Minibinder design against an actinomycete acyl carrier protein

The target was an acyl carrier protein from Actinomycetes, possibly one domain of a larger chain. Its site combined exposed hydrophobic side chains with a polar, charged rim. All structures and binding outcomes here were predicted, not measured.

Target sequence: PAAISGQGASALHTRLRDLSRGERHRALLQTVRAEAAAVLGHPSAEFVEPERAFRELGFDSATAIEMRNRLNASTGLRLSTTLIFDYPNALVLAEHLHDELFGPDELDDDARIRQALAEISPARLRAAGLLDALLRLADGTGDDAEPTAGEPDGTDLDGLDEDDLIRLALDSSR

Starting binder, 68 residues: SEEEEAEDRLGADLLDLLWAVREGGTEEQAEDLIRRLREAQRRFPGYRERFAELIDAAERALREIRAR

In silico complex, binder last:
């Protein structure tokens, strides 16, 4: 891969790139909490409650600037002088860092995927031939361990031709 | 460097003003801060981007005050 796409100042970006949004947020939150603790002289991130305002934790203008400078160094970003004023606790600041590192509109692929899966009925998944594969992925085991229990009545097909649904499911280019 | 430290001290001083205005300032005080920041921006073009950030933050604080 080209060095341009992997930017050296984005080592944190590279480590987090393949994680889900939720995992990225948790990692960024921990980074923010650790840096805030260091700025305040605390031994660990657990002293920085995620929703407690930095001002309540003892930040002043000097420590706010130091925090911004430390985050610039660890993220490779050029964060605003007003960072701590605009994002007053670790939770909100971590969300802002996520948007800066991965774009304001990654579209939150995890949420979109979860919403889509919630809207697809099991009957549609079965008709498309995807249900067993999905269940295997969810279990992390082969399908051999699960009974082939019949589906509830009335959930098989809702009028679509099985061949059409199979073709749609096999069109992985979508 | 001495320039980075001076810029950080200026930033800290202006953050103190922003917090004072947002936490207990009047609409008039916020408007005055914005006016002064715009004048400083015009007078010190090398710091234009820094002042723009501070002006944006002060305008947000003014909107919060007006919404009270």
């Amino acid at each position: 891969p080209a060095a341009i796409s992997g930017q050296g100042a984005s080592a944190l970006h590279t480590r987090l790139r393949d994680l889900s949004r939720g995992e990225r947020h948790r990692a960024l939150l921990q980074t923010v909490r650790a840096e805030a603790a260091a700025v305040l002289g605390h031994p660990s991130a657990e002293f920085v409650e995620p929703e407690r305002a930095f001002r309540e934790l003892g930040f002043d203008s000097a420590t706010a600037i130091e925090m911004r400078n430390r985050l610039n160094a660890s993220t490779g970003l050029r964060l605003s002088t007003t960072l701590i004023f605009d994002y007053p606790n670790a939770l909100v600041l971590a969300e802002h860092l996520h948007d800066e590192l991965f774009g304001p509109d990654e579209l939150d692929d995890d949420a979109r995927i979860r919403q889509a899966l919630a809207e697809i009925s099991p009957a549609r998944l079965r008709a498309a031939g995807l249900l067993d594969a999905l269940l295997r992925l969810a279990d992390g085991t082969g399908d051999d361990a699960e009974p082939t229990a019949g589906e509830p009545d009335g959930t098989d097909l809702d009028g679509l031709d099985e061949d059409d649904l199979i073709r749609l499911a096999l069109d992985s280019s979508r | 460097s001495e320039e980075e430290e001076a810029e950080d001290r200026l930033g800290a001083d202006l953050l103190d003003l922003l917090w004072a205005v947002r936490e207990g300032g009047t609409e008039e005080q916020a408007e005055d801060l914005i006016r002064r920041l715009r004048e400083a921006q015009r007078r010190f073009p090398g710091y234009r981007e820094r002042f723009a950030e501070l002006i944006d933050a002060a305008e947000r604080a003014l909107r919060e005050i007006r919404a009270r």

The binder's first helix lay across target Ser61, Ile65 and Phe85, while its third met target Ser80, Thr82 and Asp86. At each step a script made replacements in the incumbent, the best binder so far.

Step 1 checked p.Ala12Val + p.Asp16His + p.Trp19Glu in silico; it looked like a large downgrade. No reliable pose emerged. Binder Ala12 and Asp16 had hydrogen-bonded to target Ser61, and Trp19 had rested against target Arg55, Asp60, Ser61, Ala64, Ile84 and Phe85. A charged glutamate probably made a poor substitute for that broad ring.

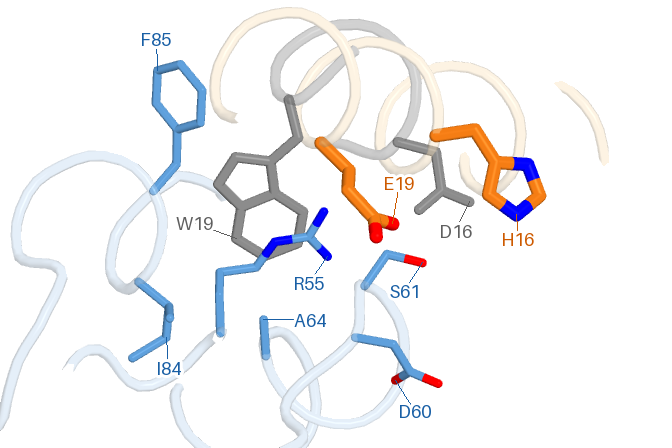
Binder p.Trp19Glu + p.Asp16His overlaid on the earlier pose near target Arg55, Ser61 and Phe85, with old side chains gray, new ones orange and target residues blue. Dashes in these pictures mark polar contacts in a single prediction; some don't hold up in repeat predictions, and the text doesn't count them.

In step 2, p.Leu18Tyr + p.Glu23Ser + p.Glu53Gln sharply decreased the binder's predicted affinity. Its placement became uncertain. Binder Leu18 had touched target Phe85, Glu23 had paired with target Arg55, and Glu53 had hydrogen-bonded to target Ser80. Serine could not keep the salt bridge, and tyrosine may have been too bulky.

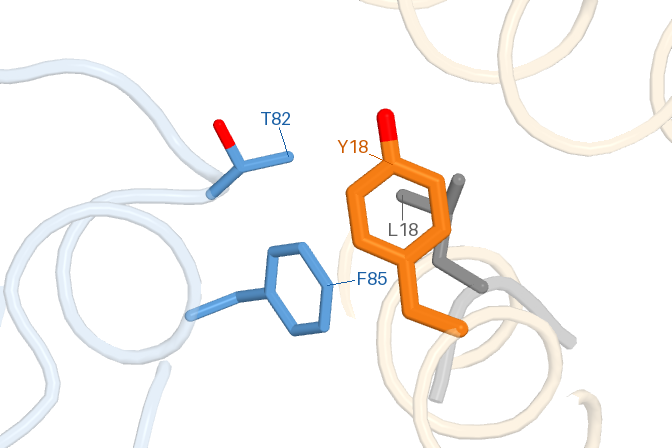
Binder p.Leu18Tyr beside target Thr82 and Phe85.

After p.Ala52Arg + p.Glu53Arg + p.Arg60Glu in step 3, predicted affinity was lower. The complex was not confidently modelled. Binder Ala52 had lacked a stable contact, but the other replacements reversed the charges facing target Ser80 and Asp86. Added arginines near target Arg78 may have been repelled.

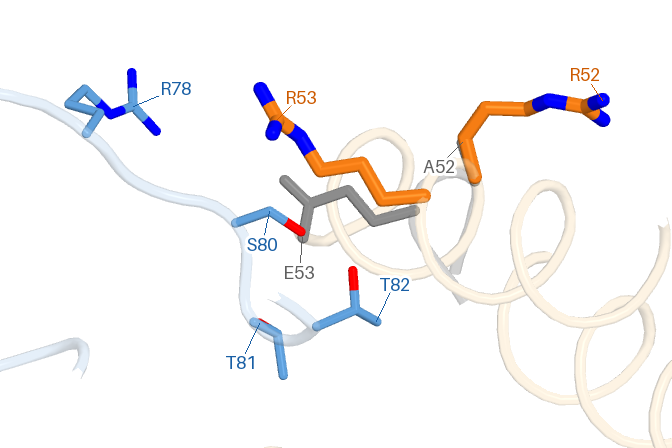
Binder p.Glu53Arg + p.Ala52Arg overlaid on the earlier pose near target Arg78, Ser80 and Thr81.

Step 4 gave the mutant p.Asp8Trp + p.Arg22Glu + p.Glu49Arg; predicted binding was greatly diminished. No dependable arrangement was found. Binder Asp8 had met target Ile65 and Asn69, and Glu49 had grazed target Arg78. Binder Arg22 had lain against target Phe85 and donated a hydrogen bond to its backbone, which glutamate would not normally do.

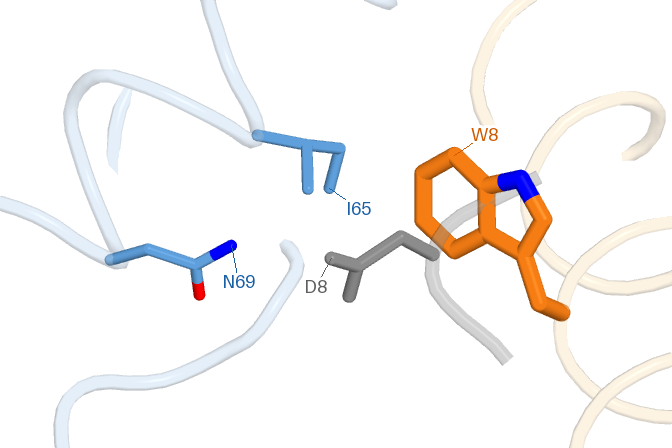
Binder p.Asp8Trp overlaid on the earlier pose near target Ile65 and Asn69.

Step 5 checked p.Ala12Thr + p.Leu15Lys + p.Glu53Asp, which looked like a large downgrade in the model. The pose was unresolved. Binder Leu15 had nestled against target Ile65 and Thr82, where burying a lysine would probably be costly. The other replacements enlarged the side chain beside target Ser61 and shortened the acid beside target Ser80.

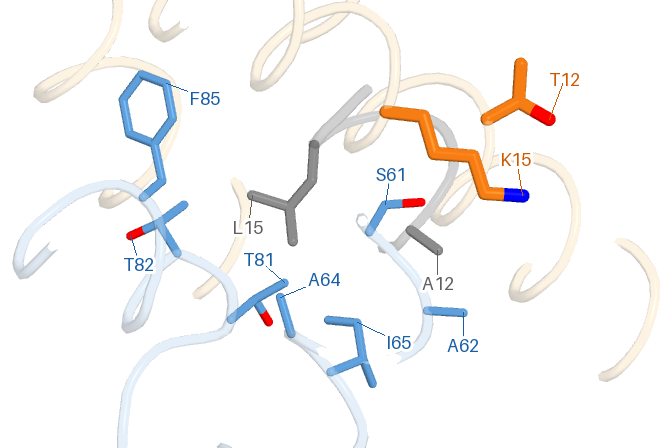
Binder p.Leu15Lys + p.Ala12Thr overlaid on the earlier pose near target Ser61, Ile65 and Thr82.

In step 6, p.Trp19Val + p.Arg22Tyr + p.Arg50Gln greatly decreased predicted affinity. The binder found no convincing seat. Its Arg50 had only brushed target Thr81, whereas its Trp19 and Arg22 had both engaged target Phe85. Valine, although hydrophobic, was probably too small to cover the tryptophan's patch.

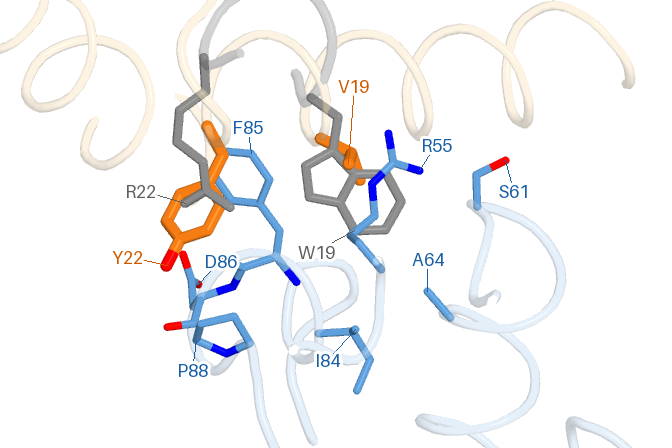
Binder p.Trp19Val + p.Arg22Tyr overlaid on the earlier pose near target Arg55, Ile84 and Phe85.

After p.Trp19Leu + p.Arg22Ile + p.Glu53Thr in step 7, computed affinity was much lower. New contacts could not be assigned reliably. Leucine still lacked the binder tryptophan's flat surface, and isoleucine could not reproduce the arginine's hydrogen bond to target Phe85. Threonine also offered less reach toward target Ser80.

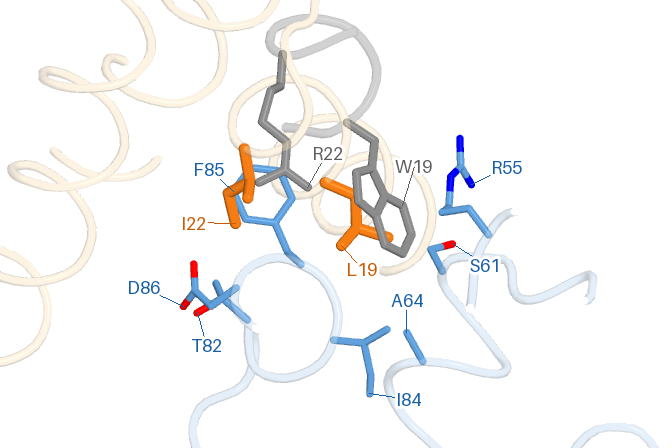
Binder p.Trp19Leu + p.Arg22Ile overlaid on the earlier pose near target Ala64, Ile84 and Phe85.

Step 8 gave the mutant p.Ala12Tyr + p.Arg22Phe + p.Ala57Phe; modelled binding fell steeply. No trustworthy complex formed. Binder Ala12 had sat close to target Ser61, and Ala57 close to target Thr82 and Phe85. Rings there may have held the surfaces apart, while phenylalanine at binder position 22 removed a hydrogen-bond donor.

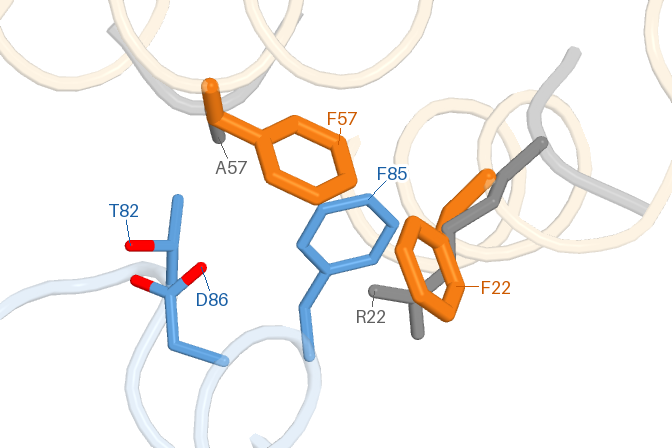
Binder p.Ala57Phe + p.Arg22Phe overlaid on the earlier pose near target Thr82, Phe85 and Asp86.

Step 9 checked p.Asp16His + p.Leu18Trp + p.Trp19Gln in silico; it looked like a major downgrade. The binding mode was uncertain. A tryptophan at binder position 18, beside target Phe85, did not make up for the other changes. It would point in a different direction from position 19, presumably leaving the patch around target Ile84 to the smaller, polar glutamine.

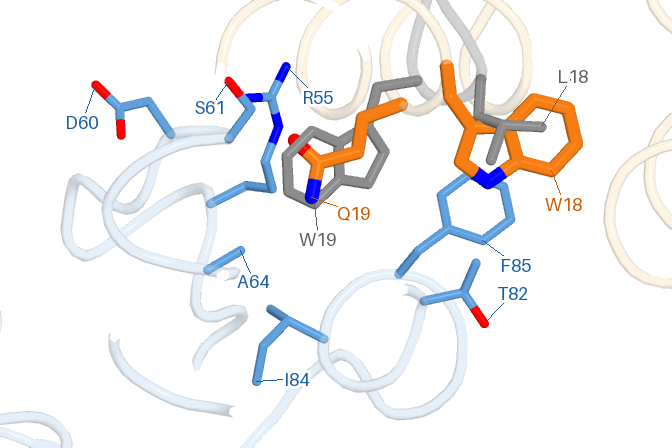
Binder p.Trp19Gln + p.Leu18Trp overlaid on the earlier pose near target Arg55, Ile84 and Phe85.

In step 10, p.Leu18Ile + p.Glu53Leu + p.Ala57Val strongly decreased predicted affinity. The model could not place the binder confidently. Leucine lacked the side-chain oxygens binder Glu53 had offered target Ser80. Isoleucine and valine branch close to the backbone, and may have fitted poorly against target Phe85.

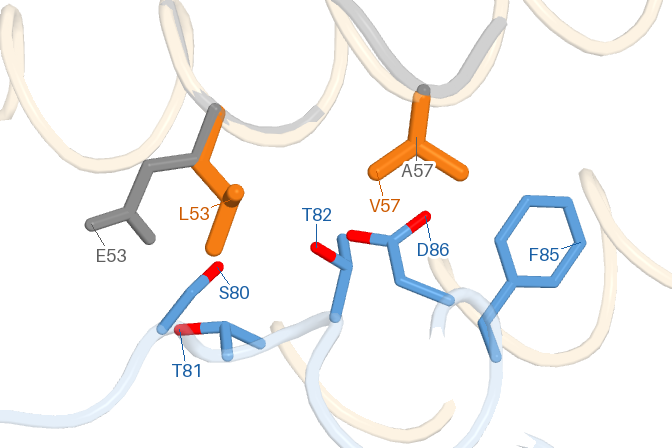
Binder p.Glu53Leu + p.Ala57Val overlaid on the earlier pose near target Ser80, Thr82 and Phe85.

After p.Asp8Asn + p.Arg50Glu + p.Glu53Asp in step 11, predicted affinity was higher. This variant became the incumbent. Binder Asp53 stayed against target Ser80, added a salt bridge to target Arg78, and hydrogen-bonded to target Thr81. Binder Glu50 lightly touched target Arg68 and Arg78, plausibly suiting their charge, while Asn8 lost the aspartate's steady contacts. Asp53 had also appeared in step 5, so its effect could not be judged apart from its companions.

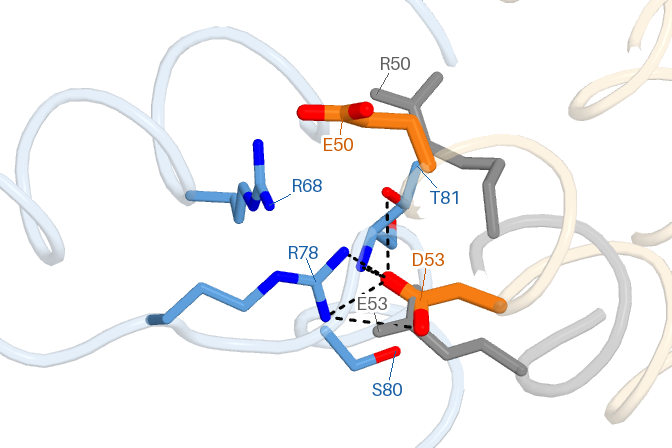
Binder p.Glu53Asp + p.Arg50Glu beside target Arg68, Arg78, Ser80 and Thr81.

Step 12 gave the mutant p.Ala12Met + p.Leu54Ile + p.Arg60Ile; predicted binding was greatly diminished. Binder Met12 pressed against target Ser61 and Ala62, which alanine had only skimmed, and Ile54 added target Thr82 to its contact with Thr81. Binder Ile60 lost the salt bridge to target Asp86 and gained nothing. The contacts did not clearly explain so large a drop.

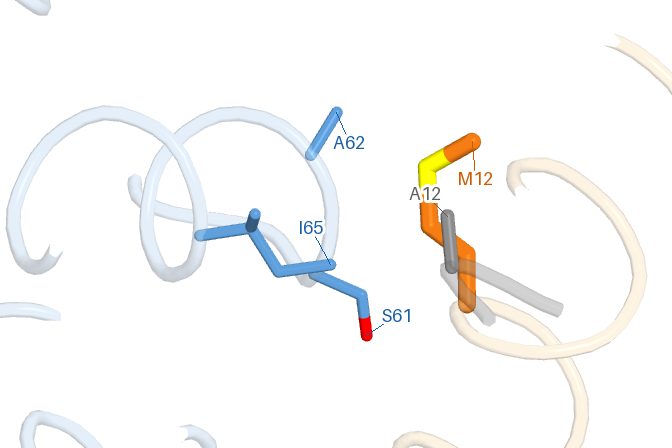
Binder p.Ala12Met beside target Ser61, Ala62 and Ile65.

Step 13 checked p.Gln29Glu + p.Glu50Lys + p.Asp53Arg, and the prediction was a large downgrade. Binder position 29 stayed off the interface. Neither Lys50 nor Arg53 held a steady contact, and binder Glu49 lost its salt bridge to target Arg78. Repulsion from the target's arginines was a likely cause, despite some new packing along the binder's first helix.

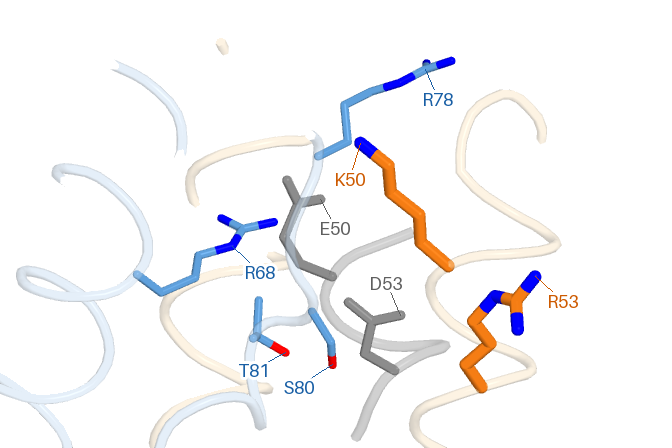
Binder p.Asp53Arg + p.Glu50Lys beside target Arg68, Arg78, Ser80 and Thr81.

In step 14, p.Asp13Leu + p.Val21Ile + p.Arg60Glu greatly increased predicted affinity. The variant became the incumbent, in a shifted pose. Binder Ile21 reached target Leu165, where valine had made no steady contact, and Glu60 lay against target Leu160 instead of pairing with Asp86. Binder Leu13 stayed off the interface, Leu14 and Leu15 gained target Thr82, and Glu49 and Asp53 lost their bridges to target Arg78. Engaging the target's C-terminal segment probably helped, though no replacement was isolated and Glu60 had also featured in step 3.

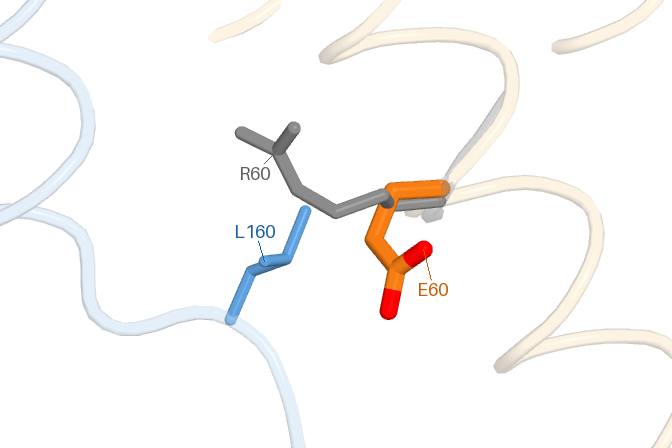
Binder p.Arg60Glu beside target Leu160, with the old binder overlaid on the new pose.

After p.Asn8Asp + p.Gly11Ala + p.Arg68Gln in step 15, modelled affinity was lower. Binder Ala11 sat more firmly against target Ile65 and Thr81 than glycine had. However, binder Asp8 loosened the contact with target Ile65, and binder Gln68 let go of target Leu157. Those losses may have outweighed the gain.

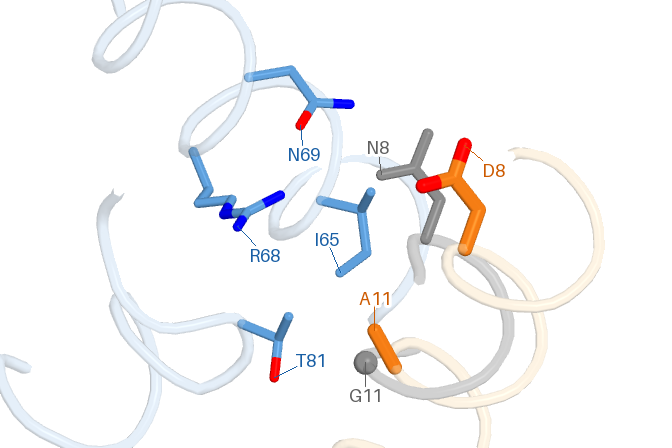
Binder p.Asn8Asp + p.Gly11Ala beside target Ile65, Arg68, Asn69 and Thr81.

Step 16 gave the mutant p.Glu7Met + p.Ala12Lys + p.Ala61Pro; expected binding was much diminished. The pose moved, and binder Met7 lost the glutamate's salt bridge to target Arg78. Binder Lys12 leaned on target Ser61, Ala62 and Ile65, while Pro61 met target Phe85 instead of grazing Leu160. Proline may also have distorted the binder's third helix.

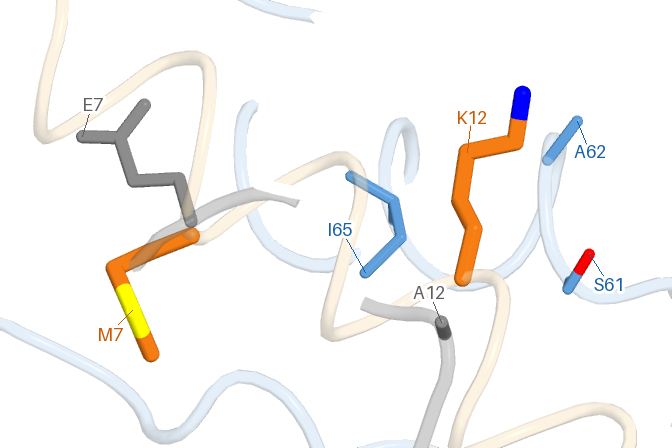
Binder p.Ala12Lys + p.Glu7Met with target Ser61, Ala62 and Ile65, the old binder overlaid on the new pose.

Step 17 checked p.Leu15Phe + p.Ile21Gln + p.Arg22Asn in silico; it looked like a severe downgrade. No well-defined pose remained. Phenylalanine may have crowded the space binder Leu15 had filled among target Ser61, Ile65 and Thr82. Glutamine offered target Leu165 a polar partner, and asparagine could not keep the salt bridge binder Arg22 had made with target Glu162.

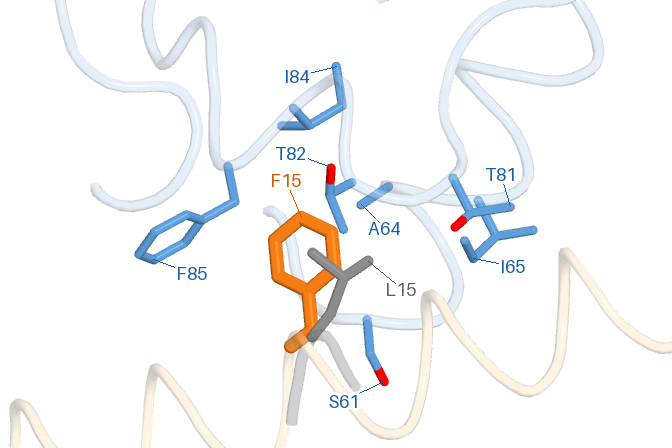
Binder p.Leu15Phe beside target Ser61, Ile65, Thr82 and Phe85.

In step 18, p.Glu7Asp + p.Leu18Tyr + p.Glu23Tyr greatly decreased predicted affinity. The pose shifted, and binder Asp7 paired with target Arg68 instead of Arg78. Binder Tyr18 kept target Phe85 but traded Ile166 for Thr82, while Tyr23 touched target Arg55 without the salt bridge. As in step 2, tyrosine at position 18 came with loss of the acid at 23, so either could have been responsible.

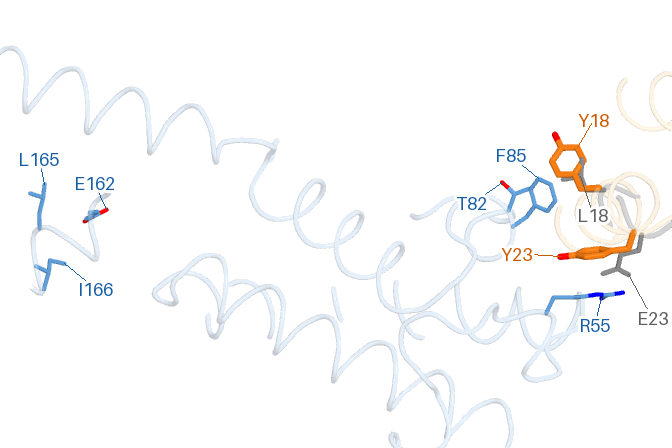
Binder p.Leu18Tyr + p.Glu23Tyr beside target Arg55, Thr82, Phe85 and Ile166.

The best design overall came from step 14 and carried p.Asp8Asn + p.Asp13Leu + p.Val21Ile + p.Arg50Glu + p.Glu53Asp + p.Arg60Glu. It was predicted to bind far better than the start, with a confidently modelled interface.

Final binder: SEEEEAENRLGALLLDLLWAIREGGTEEQAEDLIRRLREAQRRFPGYREEFADLIDAAEEALREIRAR

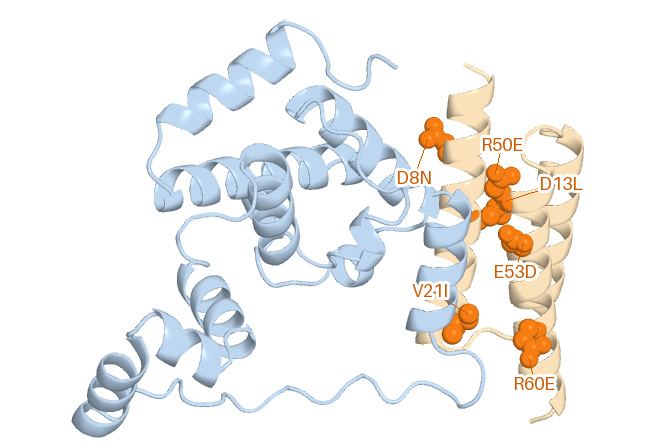
The whole final complex, with the target pale blue, the binder pale orange and side chains differing from the start as orange spheres.

Because replacements always came in groups, preferences at single positions remained inferences. The predictions favored a hydrophobic face on the binder's first helix: a broad Trp19 over target Ile84 and Phe85, Leu15 against target Ile65 and Thr82, and aliphatic Leu14, Leu18 and Ile21 reaching target Ala169, Ile166 and Leu165, respectively.

Around that core they favored matched polar partners, with binder Glu7 at target Arg78, Asp16 at target Ser61, Arg22 at target Phe85 and Glu162, Glu23 at target Arg55, and Asp53 at target Ser172. A neutral binder Asn8 lay against target Ile65, and the long side chains of binder Glu60, Glu64 and Arg68 met the target loop from Leu157 to Leu160.

The predictions disfavored variants that replaced binder Trp19 or Arg22, enlarged Ala12 or Ala57, put a charge or ring at position 15 or a ring at 18, removed the acid at 23, made position 53 positive, or placed proline in the third helix.